The target is a YaaR family protein from Oceanobacillus.

Target sequence: MKISSDIAAPRDGNLQRSPQSNSVSSFQNLVHSQSEQLKTQEFTQMVKQIAEQGNKLSRYRSFRELVKFKRMVKGFLEKATSEGYLLEKKHSFGMQGSRQLSTIKVIDEKIAQLAENVMDEEKKTLDILGLIGEIKGLLVNMYT

Starting nanobody, numbered sequentially along the chain: EVQLVESGGGLVQAGGSLRLSCVASGIIPGNALLAWYRQPPGNERDWVATIRRGRTYYADSVKGRFTVSRDNAKNTLYLQMNSLEPEDTATYYCWDLKNDIWGQGTLVTVSS

The predicted pose of the binder on its target:
Amino acid sequence: MKISSDIAAPRDGNLQRSPQSNSVSSFQNLVHSQSEQLKTQEFTQMVKQIAEQGNKLSRYRSFRELVKFKRMVKGFLEKATSEGYLLEKKHSFGMQGSRQLSTIKVIDEKIAQLAENVMDEEKKTLDILGLIGEIKGLLVNMYT
Amino acid sequence: EVQLVESGGGLVQAGGSLRLSCVASGIIPGNALLAWYRQPPGNERDWVATIRRGRTYYADSVKGRFTVSRDNAKNTLYLQMNSLEPEDTATYYCWDLKNDIWGQGTLVTVSS
């Protein structure tokens, strides 16, 4: 006498099909990439706010708007230099700190030119926007 | 660090003149942007005049009456104020753009 047992237990044959191996294989790469994205987003937002303040400065040409603009640029420079920007990006044989200091000096001179042009009746809104654009480009260069 | 000290304020009759001085305690580069501002009683600070590299700029309300100048050897910024009006009554401050520093101010009172 034999008893046929039913083959009833469903096979777990197609369990988990291929998770995306990139997401599983490197937790450290994911954390590093997310941290880098957050820093880039933060600097991008600061530059956007600086540009918006620059537009106000070009329209109103007032001391208040000039001082706000300068303080926002200074805040950017302090954050960019203090958050280890030098350690991750644009590092090359020992010259990176010297290049960053040179860029900061150029930005300082352009801010003084900007302030002078804001007060100069012979300068047009376009001249002021041109200098603001040059400053913005230098700031973007520091974190990209 | 650089410190700024204003002097030369006082009481003067309308139509009179005053010369303000601002002495810096440290070296200020020849290409620095320096300015005079004033704060009328109960109001915000208003721009008065700017000097950079020998170029001068004035608020409309003071053009032709005020002259800003700089003596680099004495490390001193000046404001010559002529034809003073009661509306010129304010505390006058000097300012250094790069360092974002102010003096303590000097009071100018113009009586009618």
């Amino acid at each position: 006498m034999k008893i046929s047992s039913d083959i009833a237990a469903p096979r777990d044959g197609n369990l988990q099909r291929s998770p995306q191996s990139n997401s599983v294989s490197s937790f450290q790469n994911l954390v590093h990439s997310q941290s880098e994205q957050l820093k880039t987003q933060e600097f991008t937002q600061m530059v956007k706010q600086i540009a918006e303040q620059g537009n106000k400065l070009s329209r109103y040409r007032s001391f208040r708007e000039l001082v706000k603009f300068k303080r926002m640029v200074k805040g950017f420079l302090e954050k960019a230099t203090s958050e280890g920007y030098l350690l991750e990006k644009k590092h090359s044989f020992g010259m990176q700190g010297s290049r960053q200091l040179s860029t900061i000096k150029v930005i300082d001179e352009k801010i003084a030119q900007l302030a002078e042009n804001v007060m100069d009746e012979e300068k047009k809104t376009l001249d002021i926007l041109g200098l603001i654009g040059e400053i913005k480009g230098l700031l973007v260069n520091m974190y990209t | 660090e650089v410190q700024l000290v204003e002097s030369g304020g006082g009481l003067v009759q309308a139509g009179g003149s005053l010369r303000l001085s601002c002495v810096a305690s440290g070296i200020i580069p020849g290409n620095a942007l320096l300015a005079w501002y004033r704060q009328p009683p109960g109001n915000e600070r208003d721009w008065v005049a700017t000097i950079r590299r020998g170029r001068t700029y004035y608020a409309d309300s003071v053009k032709g009456r005020f002259t800003v100048s700089r003596d680099n050897a004495k490390n001193t910024l000046y404001l010559q104020m002529n034809s003073l009006e009661p509306e010129d009554t304010a505390t006058y401050y000097c300012w250094d753009l790069k360092n974002d520093i102010w003096g303590q101010g000097t009071l100018v009172t113009v009586s009618s």

Every binding outcome here is computed from the interface of a predicted structure, and none is measured.

## Candidate 1: Arg52 to Lys, Tyr57 to Asn

Both edits lie in the binder's CDR2 loop. Arg52 forms salt bridges with target Glu109 and Glu116 and rests against Ala112. Binder Tyr57 hydrogen-bonds to the same Glu116 and touches target Met119 and Asp120.

Predicted affinity falls sharply, so the starting design remains the template, the best design so far and the base for further edits. The candidate cannot be placed reliably on the target. Lysine keeps the charge and asparagine can still hydrogen-bond, but both are shorter than the residues they replace and may reach Glu116 poorly.

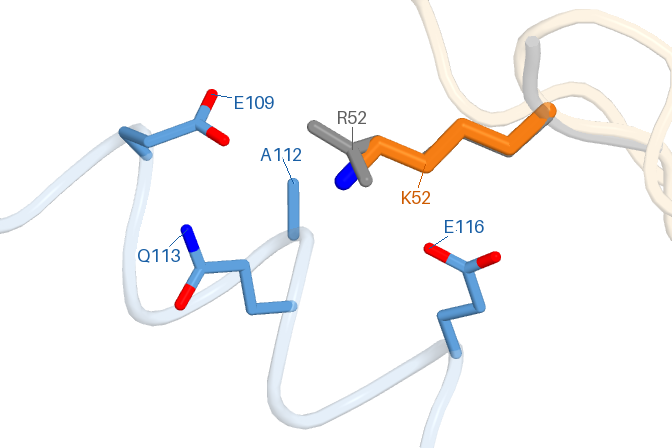
Arg52 to Lys, overlaid on the template's pose, with the old side chain gray, the new one orange, and target Glu109, Ala112, Gln113 and Glu116 blue. Dashes in these pictures mark polar contacts in a single prediction; the text follows the consensus of the predictions, so the two can differ.

## Candidate 2: Arg52 to Tyr, Asp100 to Gln

Neutral side chains replace two binder charges: Arg52, paired with target Glu109 and Glu116, and Asp100 in CDR3, paired with target Arg71.

This is a far poorer predicted binder, with no dependable binding geometry. Neither replacement can form a salt bridge, which plausibly explains the loss, though the share of each edit is unknown.

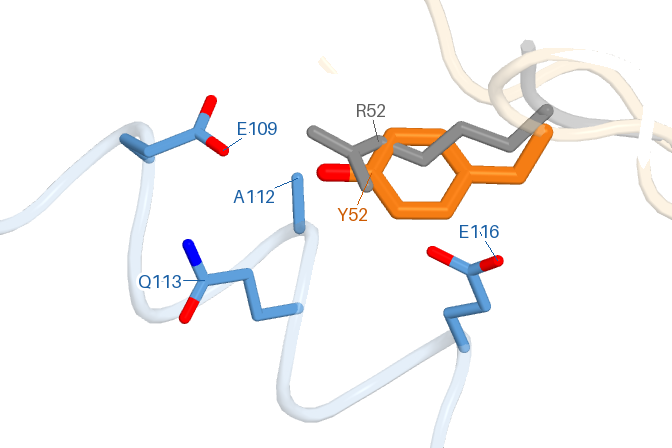
Arg52 to Tyr, overlaid on the template's pose beside target Glu109, Ala112, Gln113 and Glu116.

## Candidate 3: Lys98 to Asp

This edit reverses a charge in the binder's CDR3, where Lys98 only grazes target Lys70 and Asp108.

The result is a large predicted loss, and the complex is too uncertain to show new contacts. Repulsion between the new carboxylate and target Asp108 is a reasonable guess. A position that makes little contact can still be sensitive to what is put there.

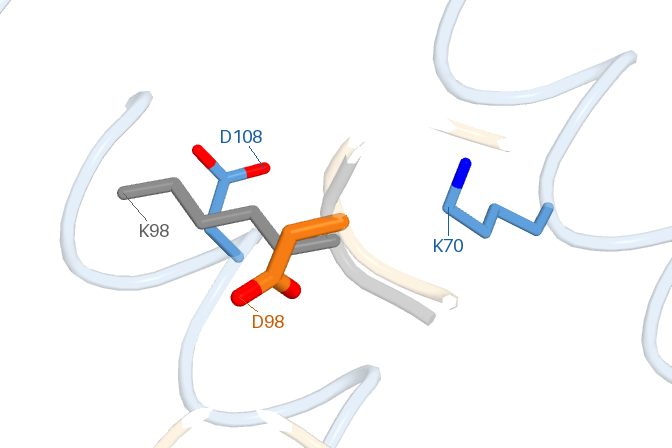
Lys98 to Asp, near target Lys70 and Asp108.

## Candidate 4: Arg53 to Pro, Lys98 to Gln

Binder Arg53, in CDR2, brushes target Glu109, while binder Lys98 makes similarly light contact with target Lys70 and Asp108.

Predicted affinity decreases steeply. No trustworthy arrangement emerges, and the faint original contacts do not explain so large an effect. Proline restricts the backbone and may distort CDR2, but the glutamine could also contribute.

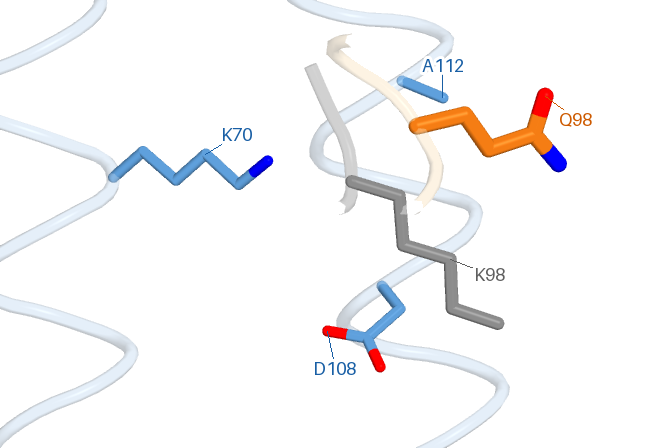
Lys98 to Gln, near target Lys70, Asp108 and Ala112.

## Candidate 5: Leu97 to Phe

In the binder's CDR3, Leu97 lies against target Lys70 and Ala112, with a backbone hydrogen bond to Lys70. The edit keeps the position hydrophobic and makes it larger and aromatic.

Predicted affinity rises, and Phe97 enters the template. It retains those contacts and also reaches target Leu66, Ile111 and Ala115. The ring probably fills the nonpolar space between the target's helices more completely than leucine does.

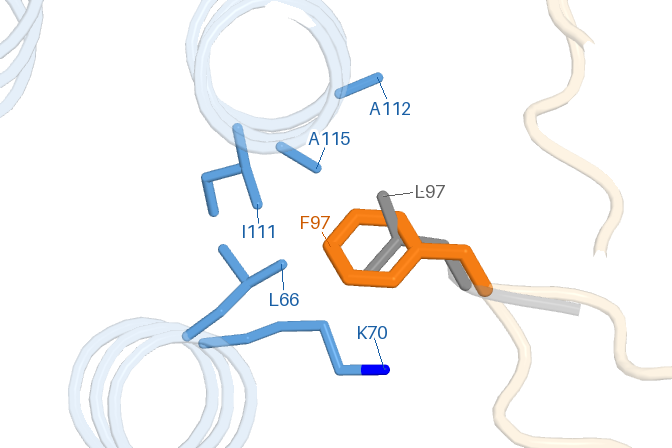
Leu97 to Phe, among target Leu66, Lys70, Ile111, Ala112 and Ala115.

## Candidate 6: Asn31 to Tyr, Lys98 to Val

Binder Asn31, in CDR1, hydrogen-bonds to target Glu109. In the current template, binder Lys98 sits against target Asp108 and forms a salt bridge with it.

The candidate is expected to be a stronger binder, and both edits carry forward. Tyr31 lies along target Asp108 and Glu109, and Val98 meets target Asp108 and Ala112. Nearby, binder Arg52 trades its bridge to Glu109 for a hydrogen bond to target Gln113, binder Asp100 gains a bridge to target Lys70, and binder Phe97 loses touch with Ala112. Closer packing seems to outweigh the lost polar contacts, although neither edit can be credited alone.

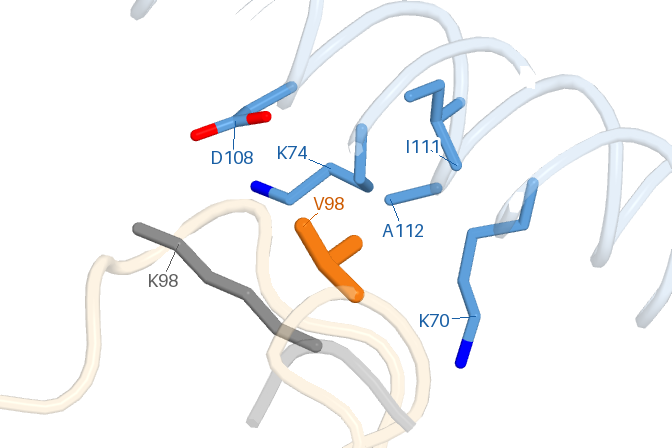
Lys98 to Val, with target Lys70, Lys74, Asp108, Ile111 and Ala112.

## Candidate 7: Tyr31 to Asn, Val98 to Gln

Polar amides replace binder Tyr31, which covers target Asp108 and Glu109, and binder Val98, which contacts target Asp108 and Ala112.

Predicted affinity falls, and the template stands. Asn31 recovers its hydrogen bond to Glu109, and binder Arg52 its salt bridge there, but Gln98 only skims target Lys70, Lys74 and Ala112. The restored polar bonds apparently do not repay the lost packing.

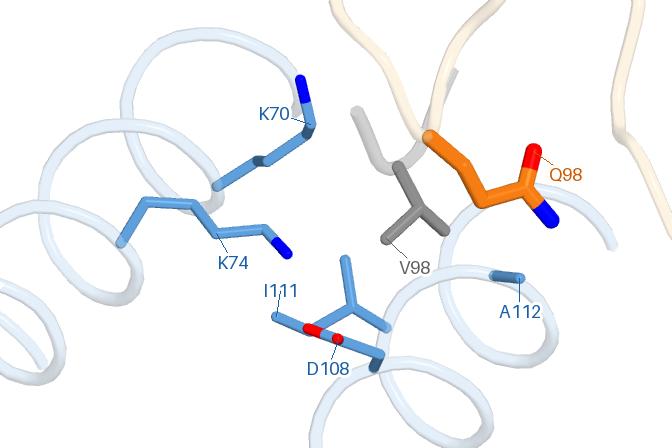
Val98 to Gln, with target Lys70, Lys74, Asp108, Ile111 and Ala112.

## Candidate 8: Trp95 to Leu, Asp100 to Glu

One side chain in the binder's CDR3 shrinks and another lengthens. Trp95 rests on target Phe63 and Val67, while Asp100 forms salt bridges with target Lys70 and Arg71.

The pair brings a predicted gain and joins the template. Glu100 keeps both bridges, and Leu95 has no consistent target contact. Binder Phe97 now touches target Phe63, and binder Val98 reaches target Ile111. Removing the bulky indole may let the loop settle closer, or glutamate may reach its partners more comfortably; the two effects cannot be separated here.

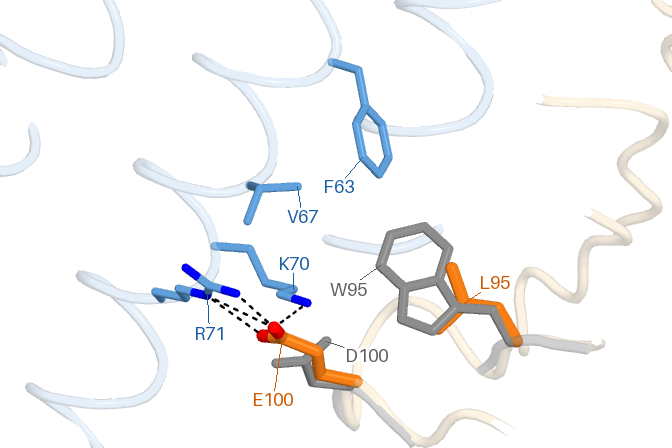
Trp95 to Leu and Asp100 to Glu, facing target Phe63, Val67, Lys70 and Arg71.

## Candidate 9: Tyr31 to Asn, Val98 to Gln

The amide pair returns on the updated template. Binder Tyr31 still covers target Asp108 and Glu109, and binder Val98 now contacts target Ile111 as well as Asp108 and Ala112.

Once more the candidate is a poorer predicted binder. Asn31 hydrogen-bonds to Glu109, and Gln98 makes a backbone hydrogen bond to target Lys70, but valine's packing is gone. Binder Thr50 also loses contact with target Met119. A similar outcome on two templates supports the inference that this patch favors packing over added hydrogen bonds.

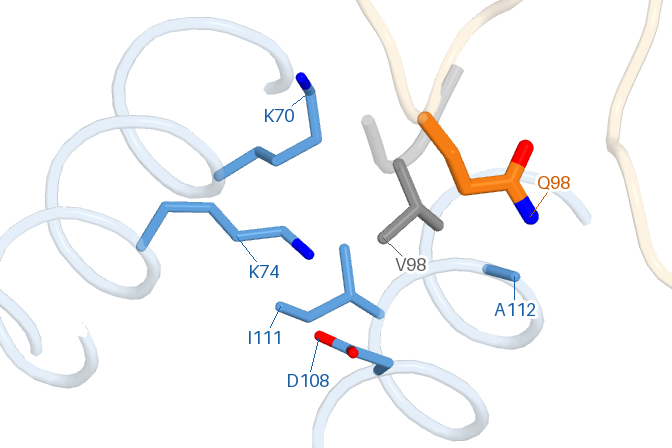
Val98 to Gln, beside target Lys70, Lys74, Asp108, Ile111 and Ala112.

## Candidate 10: Tyr31 to Leu, Tyr57 to His

Smaller side chains replace two binder tyrosines. Tyr31 lies over target Asp108 and Glu109, while Tyr57 hydrogen-bonds to target Glu116 and leans on both it and Asp120.

Predicted affinity decreases. Leu31 keeps only Glu109, His57 keeps only Asp120, and binder Thr50 parts from target Met119. The shorter residues probably cannot span the surface the tyrosines cover, and the missing bond to Glu116 may add to the cost.

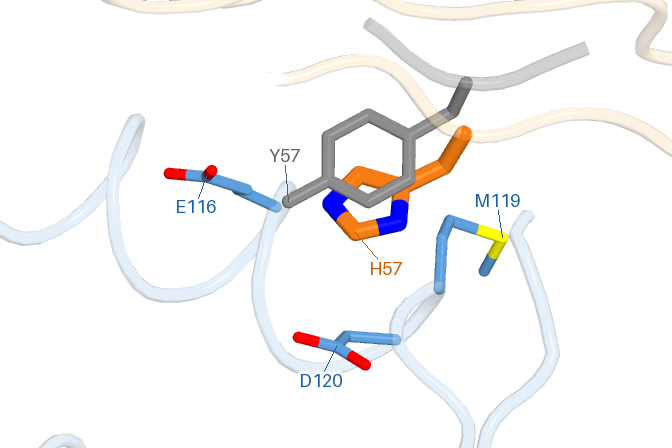
Tyr57 to His, near target Glu116, Met119 and Asp120.

## Candidate 11: Leu33 to Asp, Phe97 to Ile

Binder Leu33, in CDR1, contacts target Ala115 and Glu116. Binder Phe97 sits among target Phe63, Leu66, Lys70 and Ala115.

A much weaker binder is expected, and its placement is too doubtful to interpret. Aspartate would bring a negative charge next to Glu116, and isoleucine would fill less of the space between the helices. Either could account for the loss.

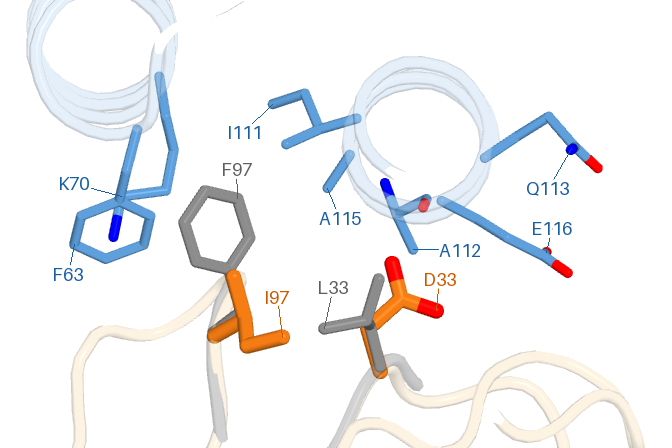
Leu33 to Asp and Phe97 to Ile, overlaid on the template's pose with target Phe63, Lys70, Ile111, Ala112, Gln113, Ala115 and Glu116.

## Candidate 12: Tyr31 to Lys, Val98 to Glu

These edits put charges where binder Tyr31 meets target Asp108 and Glu109, and where binder Val98 meets target Asp108, Ile111 and Ala112.

The predicted loss is large. Lys31 finds no lasting partner despite the nearby acids. Glu98 gains a salt bridge to target Lys74 and a backbone hydrogen bond to Lys70, but gives up valine's contacts. An ion pair, which must compete with water, seems a poor exchange for that packing.

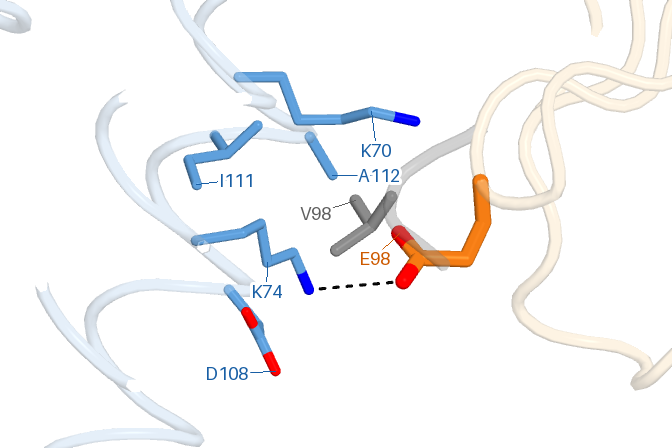
Val98 to Glu, with target Lys70, Lys74, Asp108, Ile111 and Ala112.

## Candidate 13: Arg52 to Asn, Arg55 to Tyr

Both of these arginines in the binder's CDR2 form salt bridges with target Glu116, and Arg52 also runs along target Ala112 and Gln113.

Predicted affinity falls far below the template's. Asn52 hardly reaches Ala112 and Glu116, Tyr55 makes no persistent contact, and binder Val98 loses target Ile111. Stripping Glu116 of these positive partners is the likely cause.

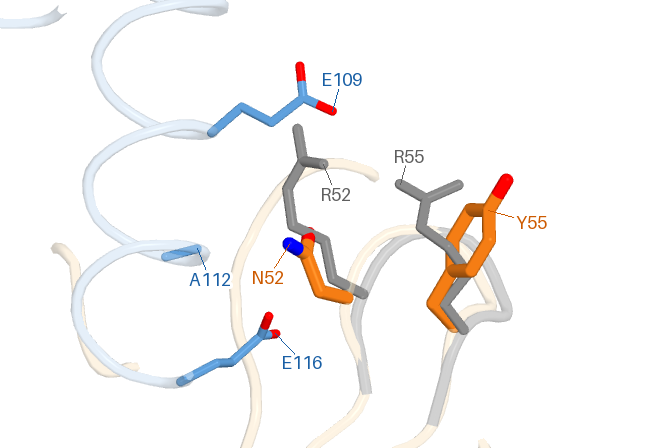
Arg52 to Asn and Arg55 to Tyr, with the template overlaid on the candidate's pose near target Glu109, Ala112 and Glu116.

## Candidate 14: Arg55 to Lys, Phe97 to Tyr

Both edits are chemically conservative. Binder Arg55 pairs with target Glu116, and binder Phe97 contacts target Phe63, Leu66, Lys70 and Ala115.

The candidate is a much poorer predicted binder. Lys55 forms no salt bridge and merely brushes target Glu116 and Asp120. Tyr97 keeps most of the ring's contacts, exchanging target Phe63 for Val67. The lost bridge may be responsible, as may a hydroxyl placed in nonpolar surroundings.

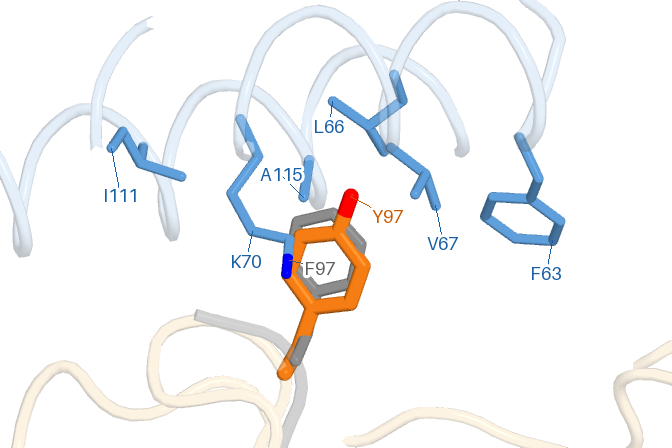
Phe97 to Tyr, among target Phe63, Leu66, Val67, Lys70, Ile111 and Ala115.

## Candidate 15: Arg52 to Trp

Binder Arg52 is edited alone. It lies against target Ala112, Gln113 and Glu116, with a salt bridge to the last.

Predicted affinity decreases greatly. Trp52 touches the same residues but cannot form the bridge, and a new one between binder Arg55 and target Asp120 does not compensate. Together with the earlier lysine, tyrosine and asparagine candidates, this suggests that the site needs arginine's charge, and perhaps its reach and shape too.

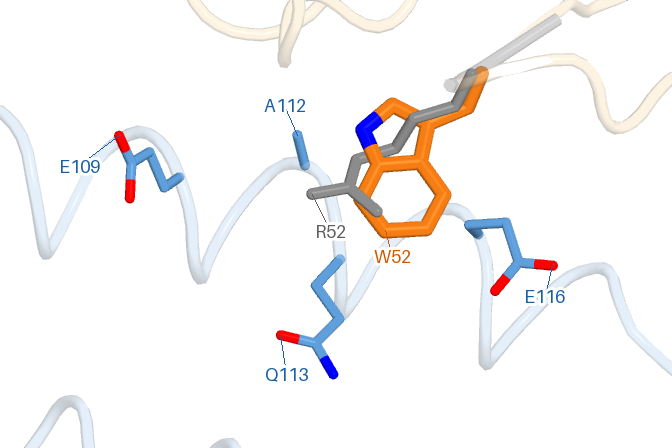
Arg52 to Trp, beside target Glu109, Ala112, Gln113 and Glu116.

## Candidate 16: Thr50 to Ser

The edit removes a methyl group from binder Thr50, a CDR2 residue that touches target Met119.

Predicted affinity is essentially unchanged, and the template keeps threonine. Ser50 still contacts Met119, which binder Leu33 now also reaches, so the methyl group appears to matter little.

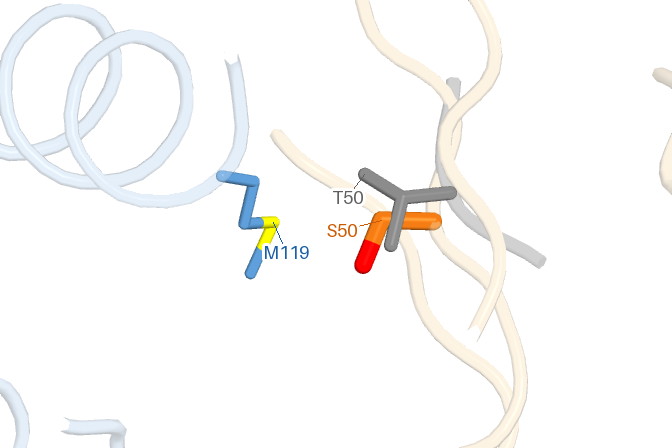
Thr50 to Ser, next to target Met119.

## What the target wants from a binder

The best design is candidate 8, a far better predicted binder than the start. It carries Asn31 to Tyr, Trp95 to Leu, Leu97 to Phe, Lys98 to Val and Asp100 to Glu.

Final sequence: EVQLVESGGGLVQAGGSLRLSCVASGIIPGYALLAWYRQPPGNERDWVATIRRGRTYYADSVKGRFTVSRDNAKNTLYLQMNSLEPEDTATYYCLDFVNEIWGQGTLVTVSS

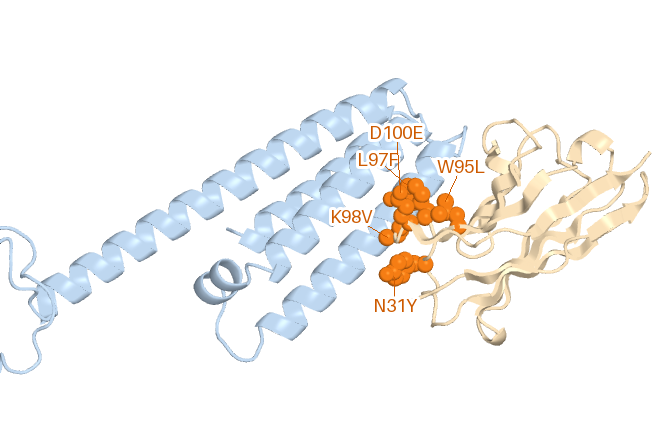
The final complex, with the target pale blue, the binder pale orange and side chains that differ from the start as orange spheres.

The predictions favor a hydrophobic center. Binder position 97 is best served by phenylalanine, against target Phe63, Leu66, Lys70 and Ala115, and this is the only gain traced to a single edit. Beside it, they favor a compact nonpolar Val98 together with an aromatic Tyr31, jointly covering target Asp108, Glu109, Ile111 and Ala112. Binder Leu33 and framework residues Tyr37 and Trp47 add packing on target Ala115, Phe63 and Met119, respectively, though none is tested alone.

Around that center, the predictions favor long side chains with matching polar groups. Binder Arg52, Arg55 and Tyr57 converge on target Glu116, binder Arg53 pairs with target Glu109, and an acid at binder position 100 meets target Lys70 and Arg71. Binder position 50 accepts serine or threonine, and position 95 needs no large ring, at least alongside Glu100.

They disfavor replacing Arg52 or placing an acid at position 98. On the less direct evidence of paired edits, it is also best to avoid replacing Arg55, shortening Tyr31 or Tyr57, or introducing aspartate at 33, proline at 53, isoleucine or tyrosine at 97, or glutamine at 98.